The target is ribonuclease VapC15.

Target sequence: MSGILVDTCVWSVSLRGNSEAETFAAQQLARLVDDNQVKIIGAIRQELLSGYTDKSRYEALRQKLKHFPNEPVIDSDYEAAAEYSNFCRSKGIQGSHTDFLICAVAIRAEFKIYTTDKDYDHYAKHLPIMLFEKT

Starting minibinder sequence: DEERERRANSEQTRFQFEVAARMLRRRRARAAARGGATADERELDRLMAEMERADEAGDFDRLYELWQRFMDVLQR

A model of the two together, with the target as the first chain:
């Protein structure tokens, strides 16, 4: 089974669970967890935890995320991310350093990317990324 | 402007080809460690060889077509 690299936005929506859309996202993520498909990298973990100045909430999230060890990120991923960012920028497509690191890891490991960020539709025009389609 | 769009598409296709070549290099290493390629991996290799020929010929329309088929096999 191929892995699914879950972007920060999907984690955030799923962990909140305060609306019907957020509850649906949490159920979808839970199915992927049950199938051992969910992947996370350190940069995504960092972004998630960086949203909490309240120490109690930070620790609660940190404990939940302990169930998901980081996928390895290797030196060539950082170099590839820079290459992808440069190419996309030359075509007028800008994104964050984290976006292109996600793309690099996903391409190397052949993961699908699960994200709600529409910018990834633009990256897919230039990069051979595979986007996870919700059911 | 049609020529500009065609040139931009050619650059995009060549970049995707270079990234795909790196992906297949890694797949070949894993297949060798596993003791052989799957049917899909062999099809990816055939498609890459066709893309190499199309690139050498400057046939960028063919490269687009082959890239779409490559991605379809990869997503299986």
């Amino acid at each position: 089974m191929s892995g699914i690299l879950v972007d920060t936005c999907v984690w955030s929506v799923s962990l909140r669970g305060n609306s019907e859309a957020e509850t649906f996202a949490a159920q979808q993520l839970a199915r992927l967890v049950d199938d051992n498909q969910v992947k996370i990298i350190g940069a995504i973990r960092q972004e998630l935890l960086s949203g909490y100045t309240d120490k109690s909430r930070y620790e609660a999230l940190r404990q939940k995320l302990k169930h998901f060890p980081n996928e390895p990120v290797i030196d060539s991923d950082y170099e590839a991310a820079a290459e992808y960012s440069n190419f996309c920028r030359s075509k007028g497509i800008q994104g964050s350093h984290t976006d292109f690191l996600i793309c690099a890891v996903a391409i190397r490991a052949e993961f699908k990317i699960y994200t709600t960020d529409k910018d990834y539709d633009h990256y897919a025009k230039h990069l051979p990324i595979m986007l996870f389609e919700k059911t | 402007d049609e020529e500009r769009e065609r040139r931009a598409n050619s650059e995009q296709t060549r970049f995707q080809f270079e990234v795909a070549a790196r992906m297949l290099r890694r797949r070949r290493a894993r297949a060798a460690a596993r003791g052989g390629a799957t049917a899909d991996e062999r099809e990816l290799d055939r498609l890459m060889a066709e893309m190499e020929r199309a690139d050498e010929a400057g046939d960028f329309d063919r490269l687009y077509e082959l890239w779409q088929r490559f991605m379809d096999v990869l997503q299986r």

All structures and binding outcomes here are computed predictions, and none has been checked by experiment.

Is binding impaired by Gln12Thr/Gly58Glu? The binder's Gln12 lies in helix 1 and its Gly58 in a loop, and neither has contacts to report, since the starting design cannot be placed reliably on the target. Not at all; predicted binding is enhanced, and this variant becomes the template for the next round. Thr12 rests against the target's Phe87 and His126 and hydrogen-bonds to His126, while binder Glu58 makes no lasting contact. Threonine's methyl and hydroxyl plausibly suit this partly aromatic, partly polar spot, though the round does not separate the two changes.

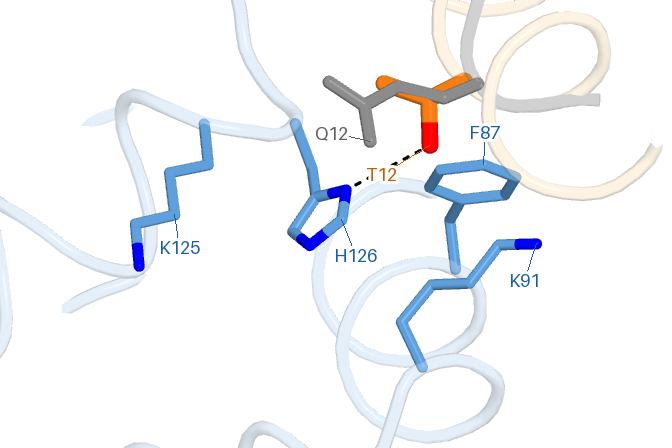
Gln12Thr beside target Phe87, Lys91, Lys125 and His126, with the old side chain gray, the new one orange and target residues blue. In every panel, a dashed line is a polar contact in that particular model; the text counts only contacts that most of the models share.

Does the Thr12Met/Phe15Asn variant gain or lose affinity? In the template, Thr12 touches target Phe87 and His126, and Phe15, a turn along helix 1, lies against target Glu83, Tyr84, Phe87 and Leu127. It loses a great deal of predicted affinity, and the template stays. The variant has no dependable placement. Methionine lacks threonine's hydroxyl and asparagine lacks phenylalanine's broad nonpolar face, so either could be responsible.

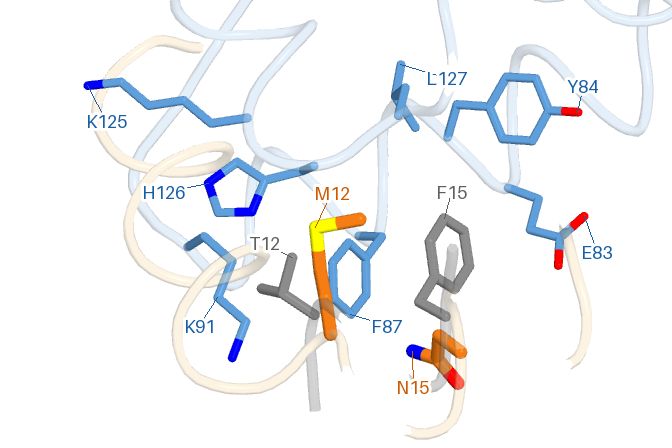
Thr12Met/Phe15Asn overlaid on the template's pose, near target Tyr84, Phe87, His126 and Leu127.

Weaker or stronger: the binder with Thr12Met/Phe15Ile? This again replaces the threonine bonded to target His126 and the ring that meets target Tyr84 and Phe87. Much weaker, by prediction, and the changes are dropped. No convincing complex emerges. Keeping position 15 hydrophobic is not enough alongside Met12, but because both rounds include that methionine, neither shows how much the ring itself matters.

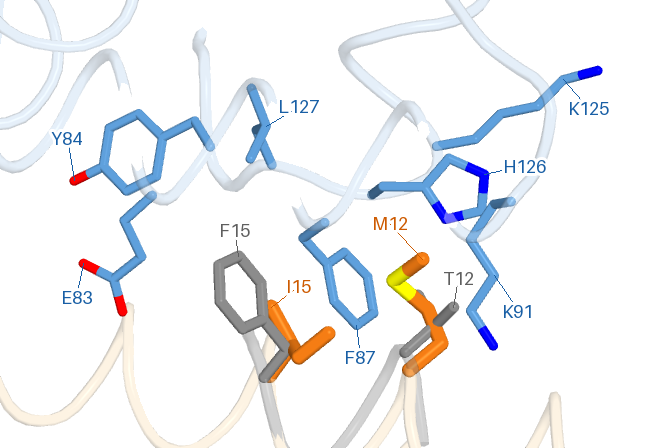
Thr12Met/Phe15Ile overlaid on the template's pose, near target Tyr84, Phe87, His126 and Leu127.

Is binding impaired by Thr12Glu, which alters only the binder residue lying against target Phe87 and His126? Yes, predicted binding is impaired, and the template keeps Thr12. This change alone leaves the binder without a trustworthy position on the target. Glutamate is longer and charged, and probably cannot reproduce threonine's close packing and hydrogen bond.

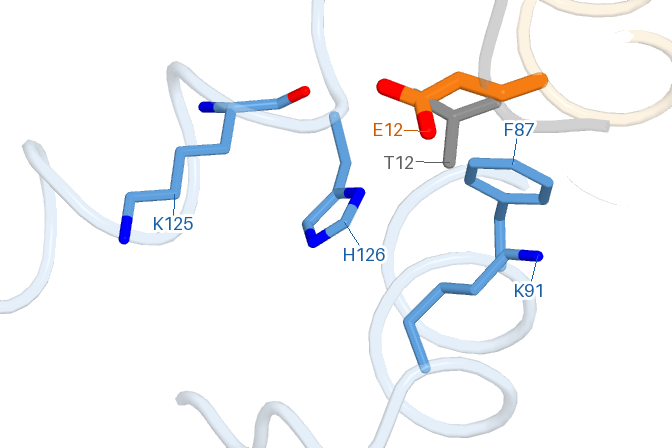
Thr12Glu with target Phe87, Lys91, Lys125 and His126.

Is affinity gained or lost with Thr12Leu/Val19Met? Besides the threonine at target Phe87 and His126, this replaces a helix 1 valine that nestles against target Tyr84, Ile107 and Pro128. The predicted loss is large, so the template stands. The modelled complex is too uncertain to give contacts. Leucine's side chain cannot hydrogen-bond, and methionine may be too long for the valine's place, but their effects cannot be told apart.

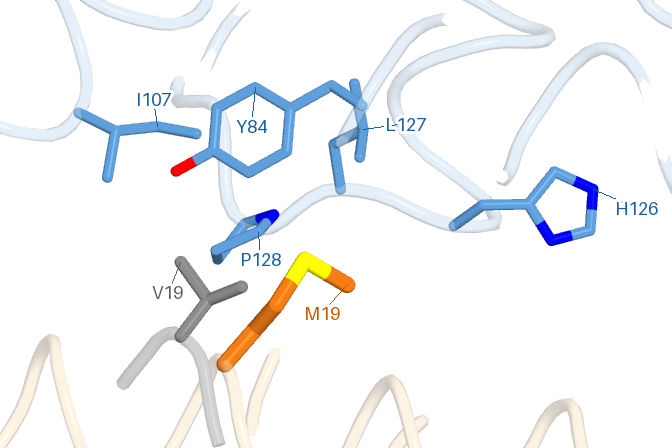
Val19Met with target Tyr84, Ile107, His126, Leu127 and Pro128.

Weaker or stronger: the binder with Thr12Val/Leu24Asp/Gln75Arg? Its Thr12 bonds to target His126, its Leu24 in helix 1 has no regular partner on the target, and its Gln75 in helix 3 leans on target Met130. Weaker in the prediction, and none of the changes is kept. Again the binder finds no clear placement. Valine has nearly threonine's shape without the hydroxyl, which fits a role for the hydrogen bond, although the new charges at binder positions 24 and 75 could also be to blame.

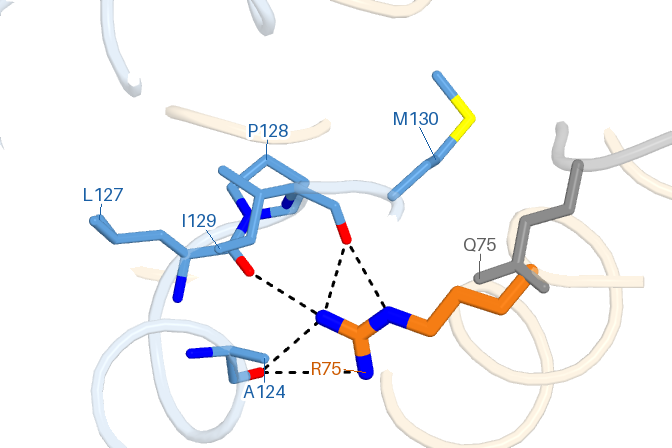
Gln75Arg with target Ala124, Leu127, Pro128, Ile129 and Met130.

Is binding impaired by Phe15His/Arg22Met/Arg26Met? Along binder helix 1, Phe15 covers the patch around target Tyr84 and Phe87, Arg22 forms a salt bridge with target Glu83, and Arg26 lies against target Arg108. Yes, severely, according to the prediction, and the template is unchanged. Even with Thr12 intact, the variant cannot be positioned with confidence. A smaller, more polar ring and the removal of a charge pair are both plausible causes.

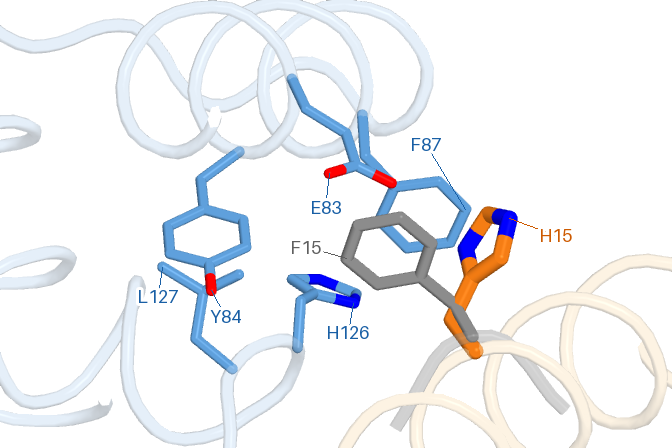
Phe15His overlaid on the template's pose, with target Glu83, Tyr84, Phe87, His126 and Leu127.

Does the binder gain or lose affinity with Ala8Val, at a helix 1 alanine that only grazes target Lys91? Neither; predicted affinity is about the same, and Ala8 stays. Valine does settle against the lysine, but a little extra contact with a flexible side chain is probably worth little.

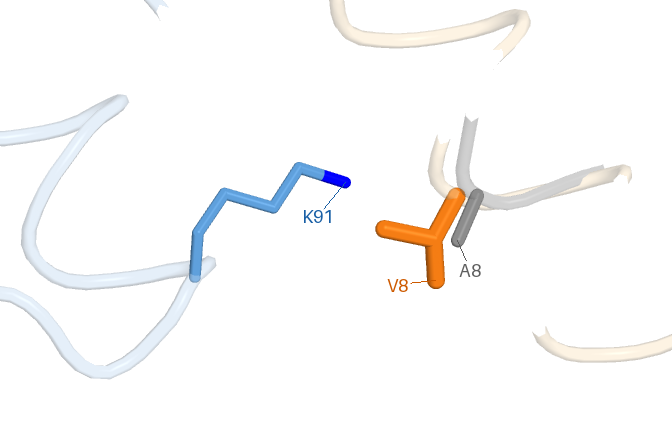
Ala8Val with target Lys91.

Weaker or stronger: the binder with Ala8Gln/Arg30Lys? Its Ala8 just brushes target Lys91, while its Arg30, far along the same helix, forms a salt bridge with target Glu110. Neither; computed binding is roughly level, and the template is retained. Gln8 hardly reaches the target's lysine, and the binder's Lys30 holds no consistent contact. That salt bridge therefore seems dispensable, at least while the position stays positive.

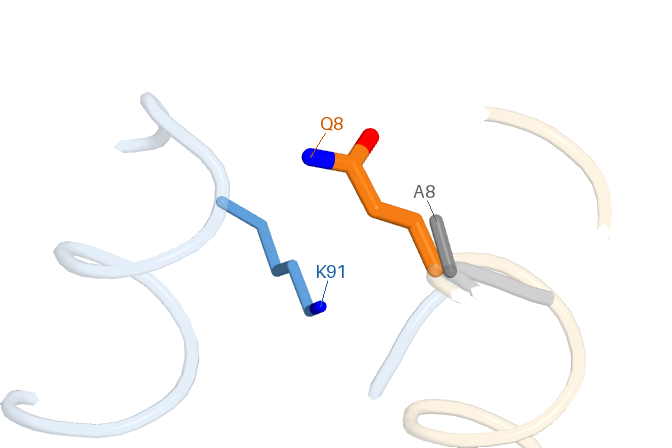
Ala8Gln with target Lys91.

Is binding impaired by Met48Phe/Gln75Ala? The binder's Met48, in helix 2, does not engage the target, and its Gln75 touches target Met130. No, it is predicted to improve, and both changes enter the template. Ala75 still meets Met130, while Phe48 stays out of the interface. A small side chain appears sufficient at position 75, and phenylalanine might alter the binder's own packing, but the contacts do not reveal the source of the gain.

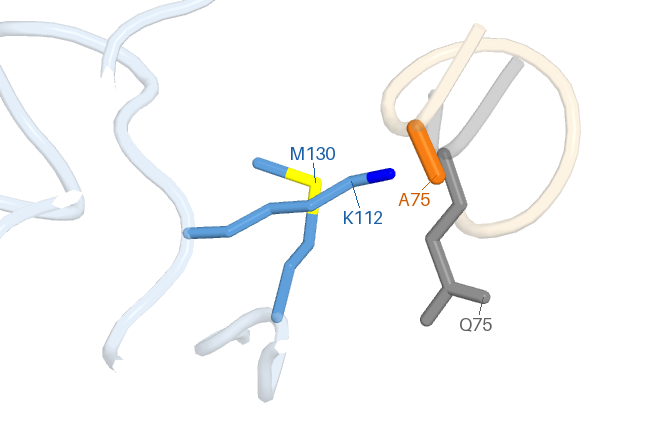
Gln75Ala with target Lys112 and Met130.

Does the Leu24Met variant gain or lose affinity, given that this helix 1 leucine has no persistent contact with the target? It gains predicted affinity and becomes the template. Met24 has no such contact either, so the interface offers no explanation.

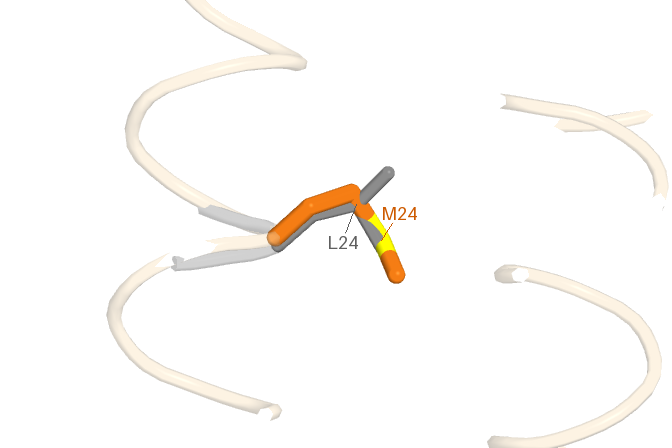
Leu24Met, with no target residue near enough to draw.

Weaker or stronger: the binder with Ala20Ile, replacing a helix 1 alanine that makes no regular contact with the target? Stronger, as modelled, and Ile20 is carried forward. It reaches target Pro128. Nearby, binder Gln16 now lies against target His126 and binder Val19 picks up target Tyr84 and Ile107 again, while binder Met23 loses Ile107. The larger hydrophobic side chain likely fills space beside the proline ring and adjusts how the helix sits.

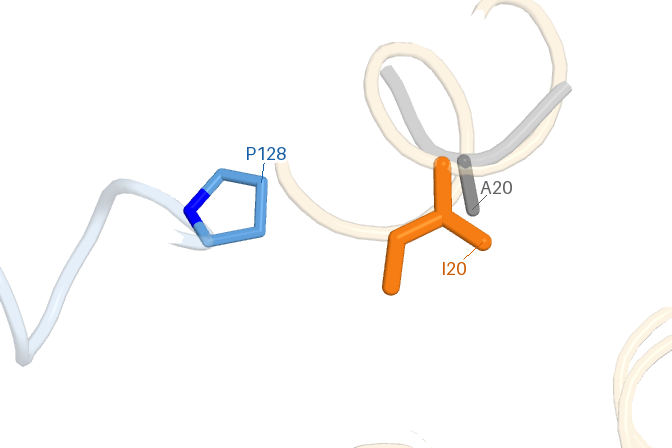
Ala20Ile with target Pro128.

Is binding impaired by Ala31Ile/Glu41Asp/Tyr64Asp? These binder residues lie in helices 1, 2 and 3 respectively, and none stays in touch with the target. Not at all; computed binding is enhanced, and all three changes join the template. The new residues also lack lasting target contacts, and binder Val19 slips off target Ile107. The contacts do not account for this improvement.

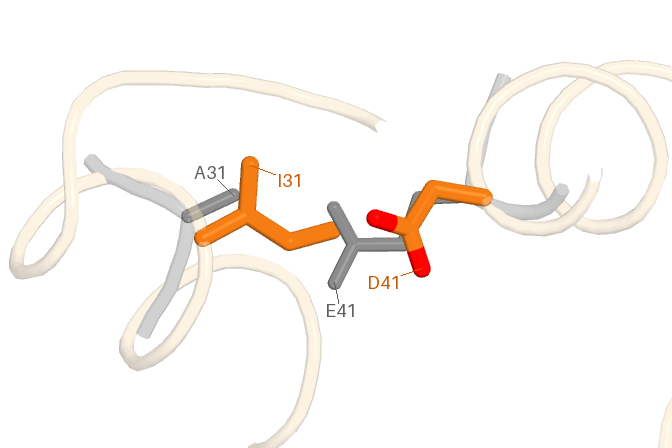
Ala31Ile/Glu41Asp, with no target residue near enough to draw.

Is affinity gained or lost with Trp67Lys/Phe70Trp? In binder helix 3, Trp67 rests on target Leu127 and Pro128, whereas Phe70 has no stable target partner. Affinity is predicted to rise, and the variant becomes the template. Neither new residue holds on to the target. Instead, binder Val19 and Met23 regain target Ile107 and binder Met71 reaches target Ile129, while Met23 leaves target Pro128. Moving the bulky indole may let these neighbours settle more favorably, though neither change can be credited alone.

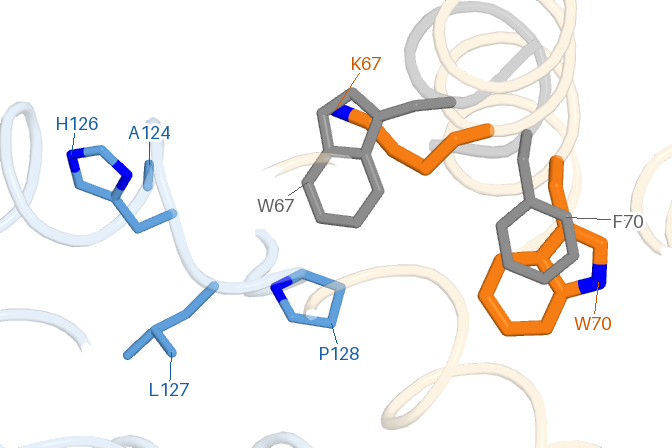
Trp67Lys/Phe70Trp with target Ala124, His126, Leu127 and Pro128.

Weaker or stronger: the binder with Glu11Asp/Ala75Val? Its Glu11, in helix 1, forms a salt bridge with target Lys91, and its Ala75 touches target Met130 and makes a backbone hydrogen bond to target Lys112. Weaker, by prediction, so both changes are set aside. Asp11 keeps the salt bridge, and Val75 lies against Lys112 and Met130 but without the hydrogen bond. Binder Phe15 and Gln16 add contact with target Leu127, as does binder Met71 with target Met130. The lost bond or aspartate's shorter reach may outweigh the extra packing.

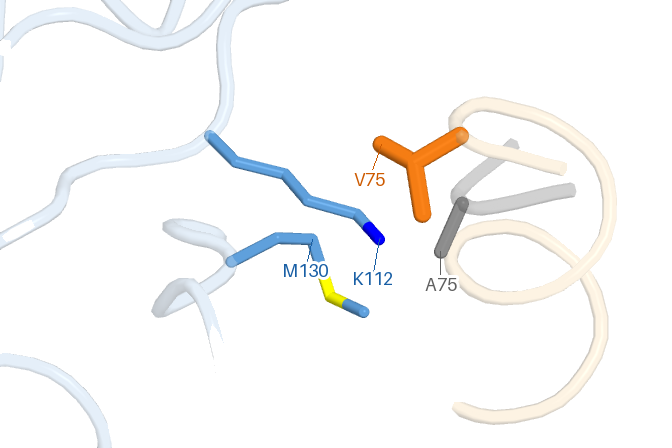
Ala75Val with target Lys112 and Met130.

Is binding impaired by Thr12Phe, which replaces the threonine that sits against target Phe87 and hydrogen-bonds to target His126? Yes, predicted binding is greatly impaired, and Thr12 stays. Phe12 touches target Phe87, Lys125 and His126, but the hydrogen bond is gone. Together with the other residues tried here, this suggests that the site prefers a compact side chain with a hydroxyl to a larger contact surface.

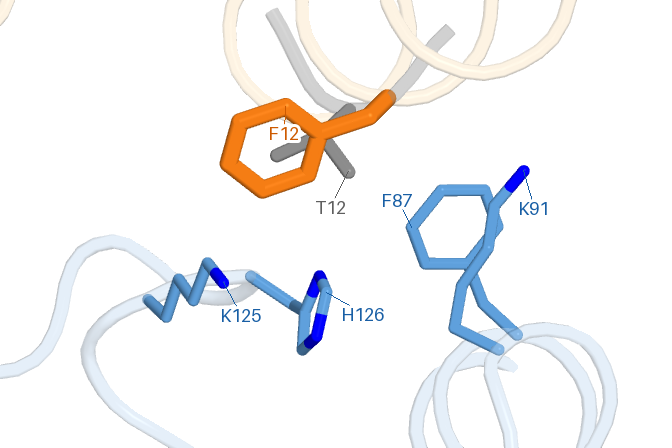
Thr12Phe with target Phe87, Lys91, Lys125 and His126.

The best design overall is the template left by the Trp67Lys/Phe70Trp round. It carries Gln12Thr/Ala20Ile/Leu24Met/Ala31Ile/Glu41Asp/Met48Phe/Gly58Glu/Tyr64Asp/Trp67Lys/Phe70Trp/Gln75Ala, has a confidently modelled interface, and is predicted to bind far better than the starting design.

Final sequence: DEERERRANSETTRFQFEVIARMMRRRRARIAARGGATADDRELDRLFAEMERADEAEDFDRLDELKQRWMDVLAR

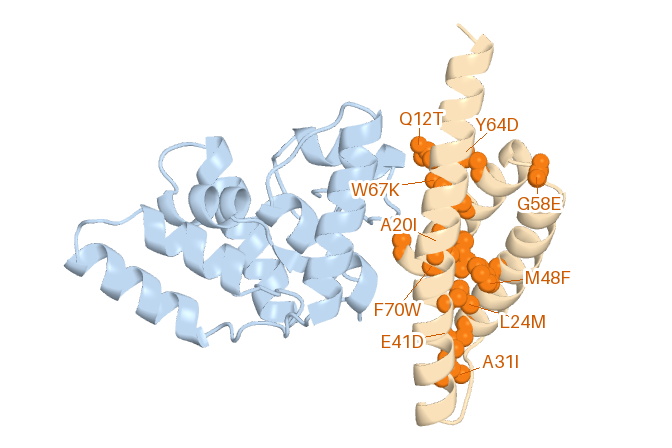
The whole final complex, with the target pale blue, the binder pale orange and side chains that differ from the start as orange spheres.

Against this target, the predictions favor a binder whose helix 1 carries most of the interface. The clearest preference is for threonine at position 12, small enough to fit against target Phe87 and His126 and able to hydrogen-bond to the histidine. Beside it, binder Gln16 bonds to the backbone of target Lys125. The helix also presents a hydrophobic strip: aromatic Phe15 against target Glu83, Tyr84 and Phe87, Val19 against target Tyr84, Ile107 and Pro128, Ile20 on that proline, and Met23 on target Ile107. Within the strip, only Ile20 has its benefit shown by a single change.

Charged residues flank this core in the favored design, with binder Glu11 paired to target Lys91, Arg22 to target Glu83, and Arg27 and Arg30 to target Glu110, while binder Arg26 lies against target Arg108. The Arg30 pairing looks optional, and binder position 8 tolerates valine or glutamine. Helix 3 adds nonpolar contacts through Met71, Leu74 and Ala75 along the target's stretch from Pro128 to Met130, with the Ala75 backbone bonded to target Lys112.

The predictions argue against bulky or acidic residues at binder position 12 and, less certainly because the changes come in groups, against replacing Phe15, Val19, Arg22 or Arg26, or combining Asp11 with Val75. They also caution against judging by contact alone, since added packing can accompany weaker predicted binding, and changes outside the interface can strengthen it.